The target was a MerR-like DNA binding protein from Hyphomicrobiales.

Target sequence: MKLTVTAVAHATGVPPALLMQWVSRGVVSYGEGDEPPAGQGIAAVFGRRRLTQVAITGALTRAGAMPGRAARLAFAFSDRENGVDEDGAFLRRTASELFSSRESFLVAAPTDPPVVVGVPPGTAHSRIVAAACNWTNPPGTLVLHLDPIVLAAFSRAASLH

Starting nanobody (VHH), numbered sequentially along the chain: QVQLVESGGGLVQAGGSLRLSCAASGFTVSGYIMHWYRQAPGKEREWVAAIGPKKGGTHYADSVKGRFTISRDNAKNTVYLQMNSLKPEDTAVYYCNVELLDPDGYAVDYWGQGTQVTVSS

Predicted structure:
């Protein structure tokens, strides 16, 4: 997957100028699958990992999170492979991929690495929250449903081709 | 400073047992997902086992399920891999791994130097 700034902006709802500001300030950094600008007149190319990171960062900032924190939380989904089930058992995942037979949630506490949690479809929200509290220091724990955000970004990116 | 130090590797005959240790410093092992990986010569590093934070459960790769057990001792800040019924295909360097926040708040992997396990037929 190779996307222009404009394509990522369209897919995520993040304005192009804001996305490039995040890049220039190191809020979002080029990484695996991206092609930084090679010189004058050569545009950056963003891969699947940046698309999902920008999508989640955008959703979190629209919900009031500071961009730096939002991008760091999003990185756990976009670039990391750790996940757990509702009981805290490890579920290996692929970076930037939703779980295929589970709903995906981002769980974050102030002092811990965020964790991607995969739960069976239809799992009660109270059980998801209880599971999150079991793994984290609960004051200020954030729980974000990833599927709607990530699926929308992929759907919009695909509509540009 | 985060540090992981593996030990307990060695040469063992097929069917034998070994217990690997991963002594951790700079963080508390019970607060994070702890992993064992292994890498045989000329192969990609492969995941072996994980233990979840706090009361989290254990999980294993299919190739080791029923033979290996991951555990931890919180008082010693140490993670273990008990390896039973060892096979020649278990021959590899075994690595301990944890994901933590770096100073900028990004989740990143930390690895030990590894410990060699050699299983003779």

The structures and binding outcomes here are all predictions, with no experimental measurements behind them.

The first candidate put aspartate in place of the binder's Gly52, histidine in place of Lys55 and tyrosine in place of Asp104. In CDR2, Gly52 had grazed target Gly88 and Lys55 had no steady partner, while in CDR3 the Asp104 backbone had hydrogen-bonded to target Arg72. The replacements made the nanobody a worse predicted binder. No reliable bound model emerged, so the contacts could not explain the loss.

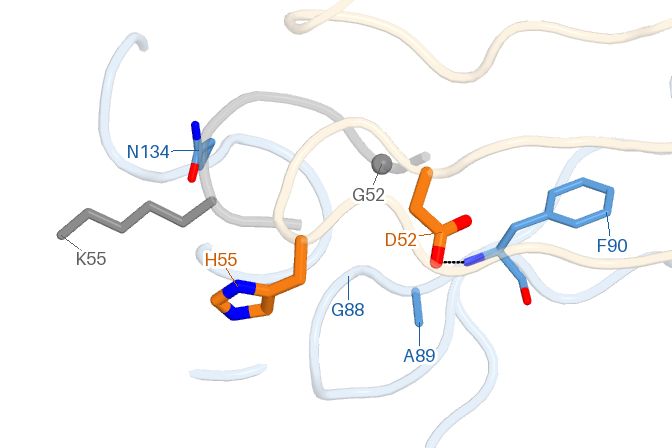
Aspartate and histidine in place of Gly52 and Lys55 near target Gly88, Ala89 and Phe90, with old side chains gray, new ones orange and target residues blue. Only one of the repeated predictions is pictured each time, with dashes for its possible hydrogen bonds; the text follows the consensus of the predictions, so the two can differ.

Next came tryptophan in place of Tyr32, leucine in place of Gly57 and lysine in place of Gly105. Tyr32, in CDR1, had rested against target Pro113, while Gly57 had brushed the target's Asp87 to Ala89 stretch and Gly105 its Arg72. Following these replacements, the target was predicted to be bound far worse than by the parent sequence. The complex could not be modelled with confidence. Added bulk or lost glycine flexibility may have been responsible.

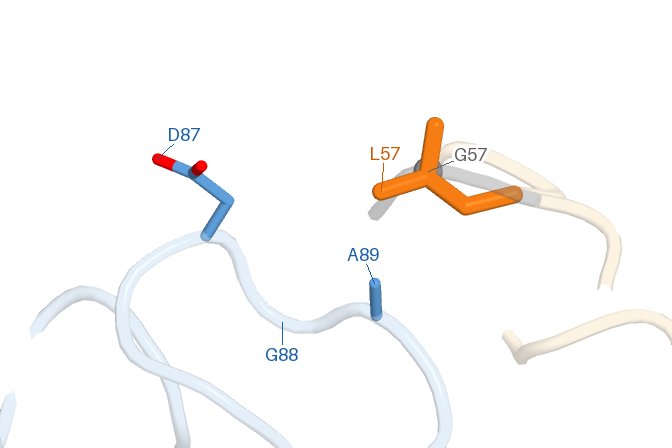
Leucine in place of Gly57, beside target Asp87, Gly88 and Ala89.

The third candidate carried leucine in place of Ile33 and tyrosine in place of Leu101. Ile33 had packed against target Asn82, Val84 and Phe90, and Leu101 against target Asp112 and Pro113. Under this pair, the predicted interface became far weaker, with no dependable pose. Both sites may be sensitive to side-chain shape, but their effects could not be separated.

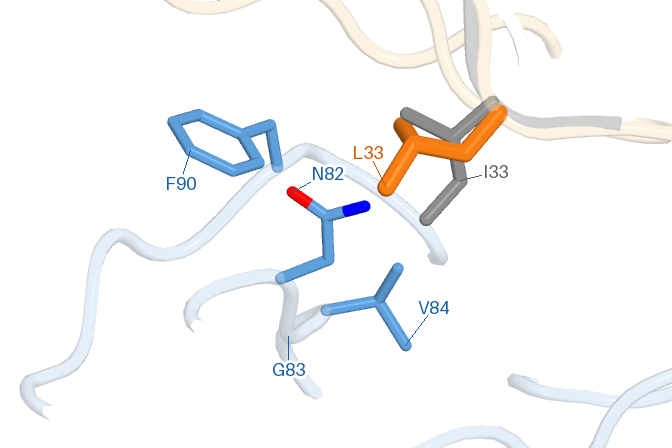
Leucine in place of Ile33, near target Asn82, Val84 and Phe90.

Another candidate had histidine in place of Tyr32, isoleucine in place of Asp104 and lysine in place of Tyr106. Tyr32 had contacted target Pro113, and the other two target Arg72. Benchmarked against the parent sequence, it ranked lower for predicted binding. Its placement was uncertain, though removing an acid and adding a base near an arginine was plausibly unfavorable.

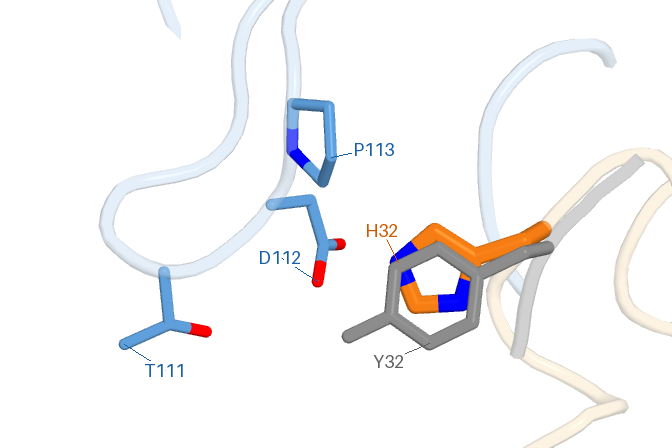
Histidine in place of Tyr32, near target Thr111, Asp112 and Pro113.

The fifth candidate combined threonine in place of Ile33, leucine in place of Pro53 and methionine in place of Gly56. Ile33 had sat on target Asn82, Val84 and Phe90, whereas Pro53 had only skimmed target Gly88 and Trp135, and Gly56 target Asp87 and Gly88. Against the parent sequence, it was expected to lose heavily on binding. There was no trustworthy pose, but a smaller, polar threonine could have given up hydrophobic packing.

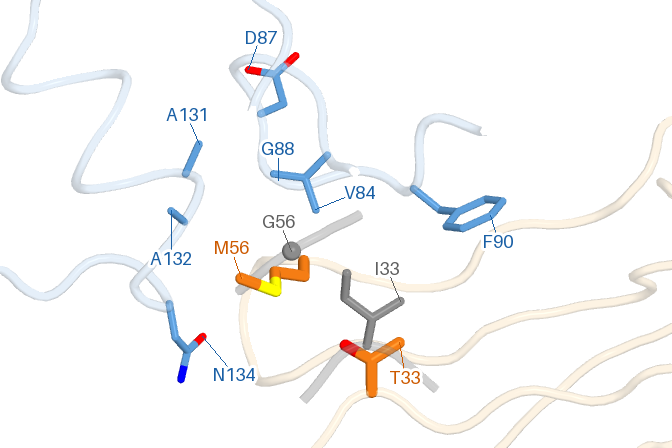
Methionine and threonine in place of Gly56 and Ile33, with target Val84, Asp87, Gly88 and Phe90.

Then came arginine in place of Tyr32, leucine in place of Pro53 and aspartate in place of Gly56. The tyrosine had leaned on target Pro113, and the other two had made glancing contacts around target Gly88. These replacements made the nanobody bind better in the prediction, and it became the parent sequence.

Leu53 packed against target Val84, Val115 and Ala132 and formed a backbone-to-backbone hydrogen bond with target Gly88. Binder Lys54 gained hydrogen bonds to the target backbone at Gly88 and Cys133, and binder Lys55 settled against target Asp87. Arg32 only brushed target Asp112 and Pro113, and Asp56 had no steady partner. Leucine probably seated CDR2 by reaching a hydrophobic patch, although it was never tested alone and had not rescued the previous candidate.

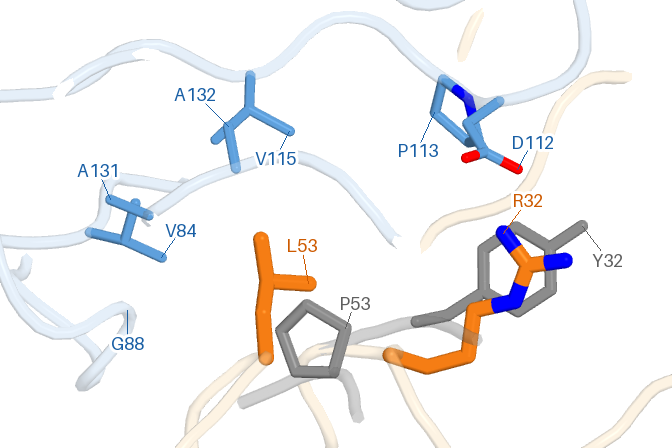
Leucine and arginine in place of Pro53 and Tyr32, with target Val84, Gly88, Asp112, Pro113, Val115 and Ala132.

The seventh candidate put arginine in place of Gly52 and phenylalanine in place of Lys54. Gly52 had lightly touched target Gly88 to Phe90. Lys54 had lain against target Gly88, Ala131 and Cys133, hydrogen-bonding to the target backbone at Gly88, Ala130 and Cys133. Following the change, predicted binding was far worse than the parent's, and no convincing complex formed. Phenylalanine's side chain cannot donate hydrogen bonds, and arginine may not have fitted in the glycine's space.

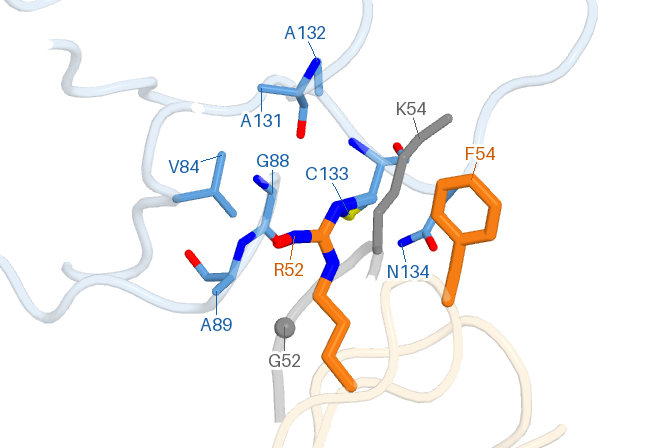
Phenylalanine and arginine in place of Lys54 and Gly52, near target Gly88, Ala89, Ala131 and Cys133.

Aspartate in place of Ala107 was tried alone, at a CDR3 position that had grazed target Phe75 and Arg80. Under this replacement, the modelled interface became neither appreciably stronger nor weaker, and the parent was kept. Asp107 hydrogen-bonded to target Arg80 through its backbone, suggesting that the new charge had found little to do.

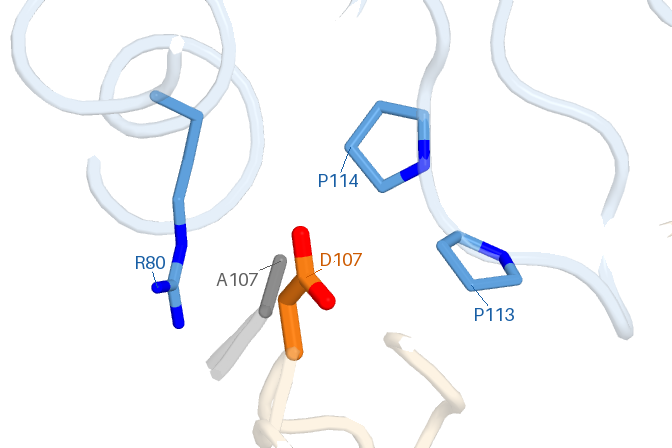
Aspartate in place of Ala107, near target Arg80, Pro113 and Pro114.

Glycine in place of Tyr106 removed a ring that had packed against target Arg72 and Phe75. Compared with the parent sequence, this candidate ranked higher for predicted binding and was carried forward. Gly106 only skimmed target Arg72, Pro113 and Pro114, but binder Asp104 now packed against that arginine. The ring's contacts were apparently dispensable, and removing it may have let this version of CDR3 settle differently.

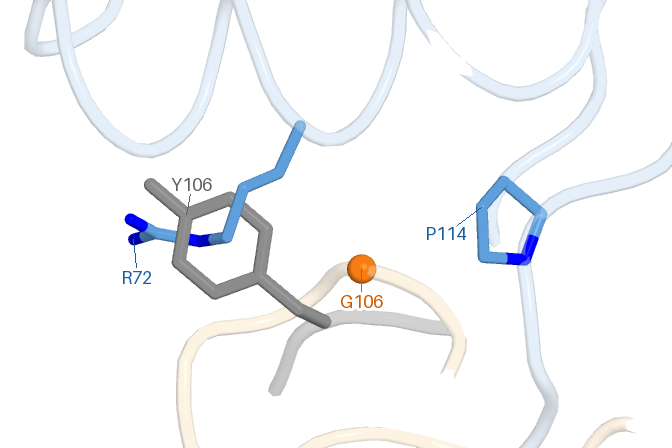
Glycine in place of Tyr106 near target Arg72 and Pro114, with the old binder laid onto the new pose.

The tenth candidate had aspartate in place of Gly31 and arginine in place of Ile33, both in CDR1. Gly31 had just reached target Asn134, while Ile33 had covered target Asn82, Val84 and Phe90. Against the parent sequence, the pair was predicted to lose on binding. Asp31 brushed target Asn134 and Trp135, and Arg33 kept only Val84 of those three partners. Binder Ala107 gained packing on target Arg80, but Leu53 lost its hold on target Val84, Gly88 and Ala132. A long, charged residue at the hydrophobic patch may have dislodged neighboring CDR2.

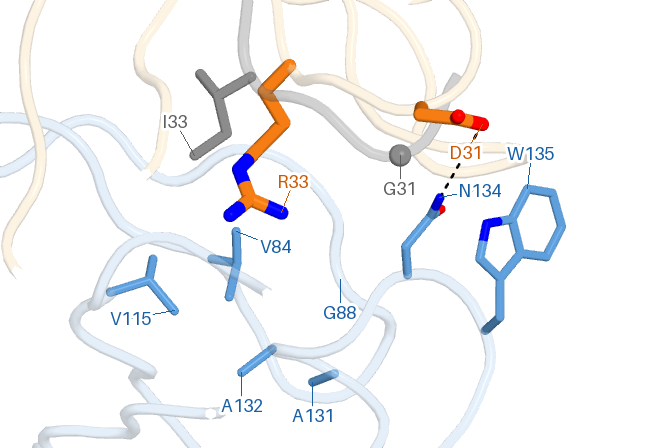
Arginine and aspartate in place of Ile33 and Gly31, with target Val84, Ala132, Asn134 and Trp135.

Alanine in place of Gly31 was then paired with leucine in place of Gly52. The glycines had made light contact with target Asn134 and target Gly88 to Phe90, respectively. The replacements made computed binding far worse. Ala31 had no steady contact, and Leu52 merely grazed target Gly88 and Ala89. Binder Arg32 traded the salt bridge it had by then formed with target Asp112 for contacts with target Pro113, Val115 and Ala132, while Ile33 came away from target Asn82 and Val84. Bulk at position 52 may have shifted the binding face, consistent with the losses in both earlier candidates that replaced this glycine.

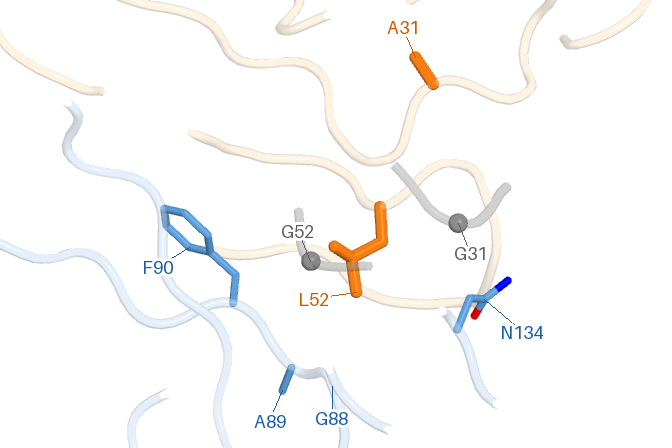
Leucine and alanine in place of Gly52 and Gly31, near target Gly88, Ala89, Phe90 and Asn134.

The twelfth candidate put aspartate in place of Glu99 and glutamate in place of Ala107. Glu99 had packed and formed a salt bridge with target Arg80 and hydrogen-bonded to target Asn82, and the Ala107 backbone had bonded to the same arginine. Following these replacements, the target was expected to be bound worse than by the parent.

Asp99 kept the salt bridge but lost the packing and the Asn82 bond, and Glu107 found no steady partner. Elsewhere, binder Leu53, Lys54 and Leu101 gained contacts with target Val115, Cys133 and Ala76, respectively, but His59 left target Arg92 and Leu101 left target Thr111 and Asp112. Aspartate was probably too short to serve both of glutamate's partners.

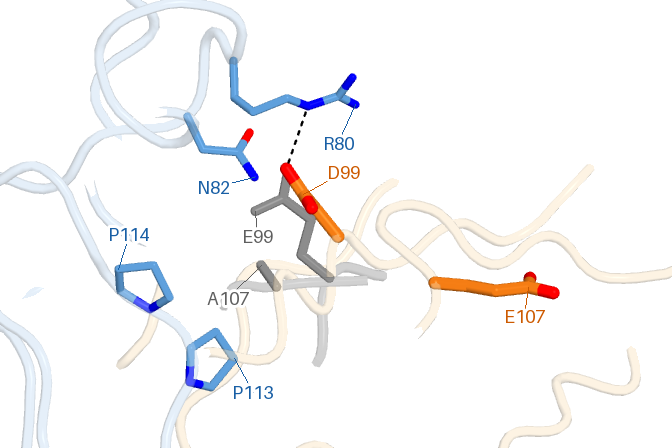
Aspartate and glutamate in place of Glu99 and Ala107, with target Arg80, Asn82, Pro113 and Pro114.

Next were leucine in place of Ile33, proline in place of Gly105 and glutamine in place of Gly106. Ile33 had rested on target Asn82, Val84 and Phe90, Gly105 had skimmed target Leu73 and Pro114, and Gly106 target Arg72, Pro113 and Pro114. Under these replacements, the computed interface became far weaker, leaving no reliable pose. Leucine at 33 was again a suspect, though proline could also have constrained CDR3.

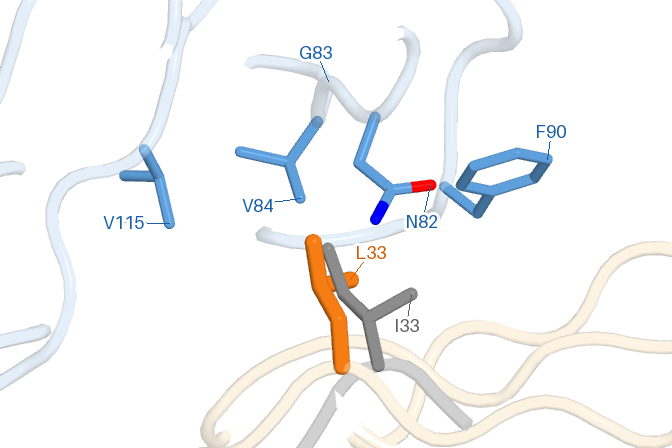
Leucine in place of Ile33, with target Asn82, Val84, Phe90 and Val115.

The fourteenth candidate carried tyrosine in place of Ala50, asparagine in place of Glu99 and methionine in place of Gly105. Ala50 had sat against target Phe90, Glu99 had engaged target Arg80 and Asn82, and Gly105 had brushed target Leu73 and Pro114. Benchmarked against the parent sequence, it ranked far lower for predicted binding and could not be placed confidently. Neutral asparagine cannot form the salt bridge, and tyrosine may have crowded the target's phenylalanine.

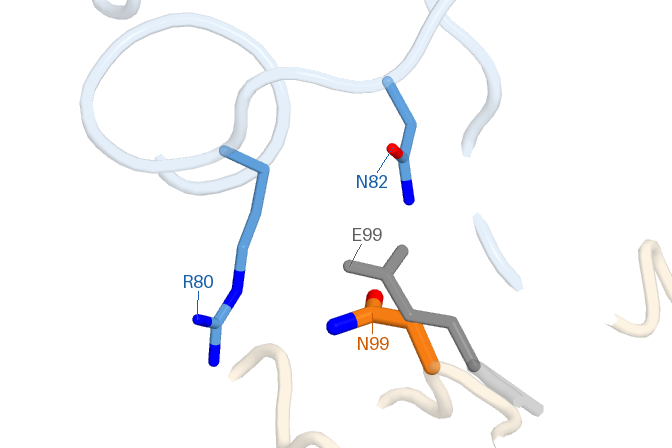
Asparagine in place of Glu99, beside target Arg80 and Asn82.

Methionine in place of Leu100 came with isoleucine in place of Ala107. Leu100 had grazed target Pro113, and Ala107 had hydrogen-bonded through its backbone to target Arg80. Against the parent sequence, the pair was predicted to win on binding, and both were carried forward. Met100 still only grazed Pro113, whereas Ile107 packed against target Ala76 and Pro114. Binder Lys54, His59 and Asp104 lost packing on target Gly88, Arg92 and Arg72, respectively. The new nonpolar contact at 107 seemed the likelier source of the gain, but neither replacement was isolated.

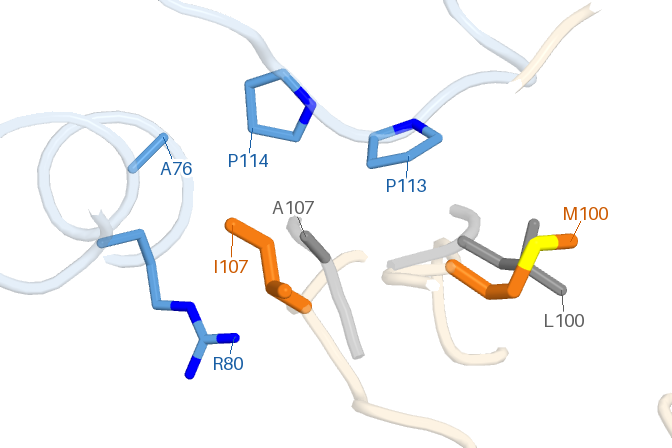
Isoleucine and methionine in place of Ala107 and Leu100, with target Ala76, Arg80, Pro113 and Pro114.

Tyrosine in place of Gly106 returned the original residue to a position that had been lightly touching target Arg72. It made the nanobody bind about the same in the prediction, so the parent stayed. Tyr106 packed against that arginine, while binder Leu53 gained target Val115 and Leu101 lost target Thr111. Glycine's earlier advantage apparently depended on the surrounding loop, which now held Met100 and Ile107.

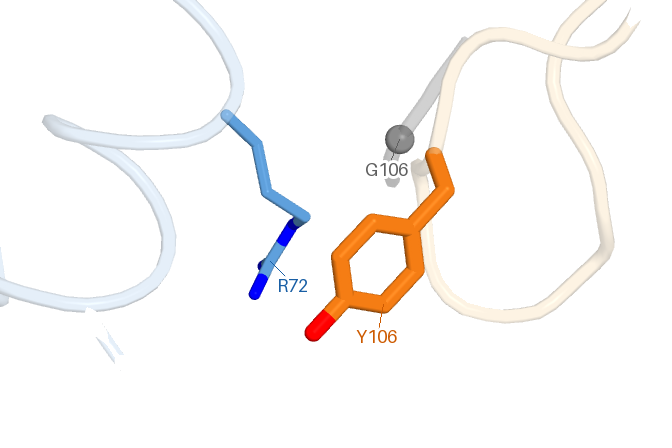
Tyrosine in place of Gly106, beside target Arg72.

The best design overall was the fifteenth candidate, which ranked far above the start for predicted binding and had a confidently modelled interface. It carried Arg32, Leu53, Asp56, Met100, Gly106 and Ile107.

Final sequence: QVQLVESGGGLVQAGGSLRLSCAASGFTVSGRIMHWYRQAPGKEREWVAAIGLKKDGTHYADSVKGRFTISRDNAKNTVYLQMNSLKPEDTAVYYCNVEMLDPDGGIVDYWGQGTQVTVSS

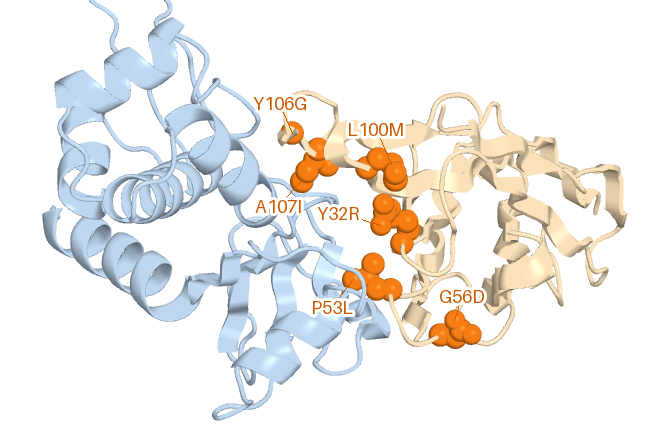
The whole final complex, with the target pale blue, the binder pale orange and side chains that differ from the start as orange spheres.

For this target, the predictions favored closely fitted packing on its Val84 and Phe90, supplied by binder Ile33, His35, Ala50, Leu53 and His59, with Leu53 and Lys54 hydrogen-bonding to the target backbone. They favored complementary charges nearby: binder Glu99 and Asp109 against target Arg80, and Arg32 against target Asp112, with Glu99 long enough to join His35 in bonding to target Asn82. In CDR3 they favored aliphatic side chains, Leu101 along target Thr111 to Pro113 and Ile107 on target Ala76 and Pro114, while position 106 accepted either glycine or tyrosine in the final loop.

The predictions argued against replacing Ile33, adding a side chain at Gly52, shortening or neutralizing Glu99, and putting aromatics at binder positions 50, 54 or 101. Each of those warnings came from candidates with several replacements, so the repeated losses involving positions 33 and 52 carried the most weight.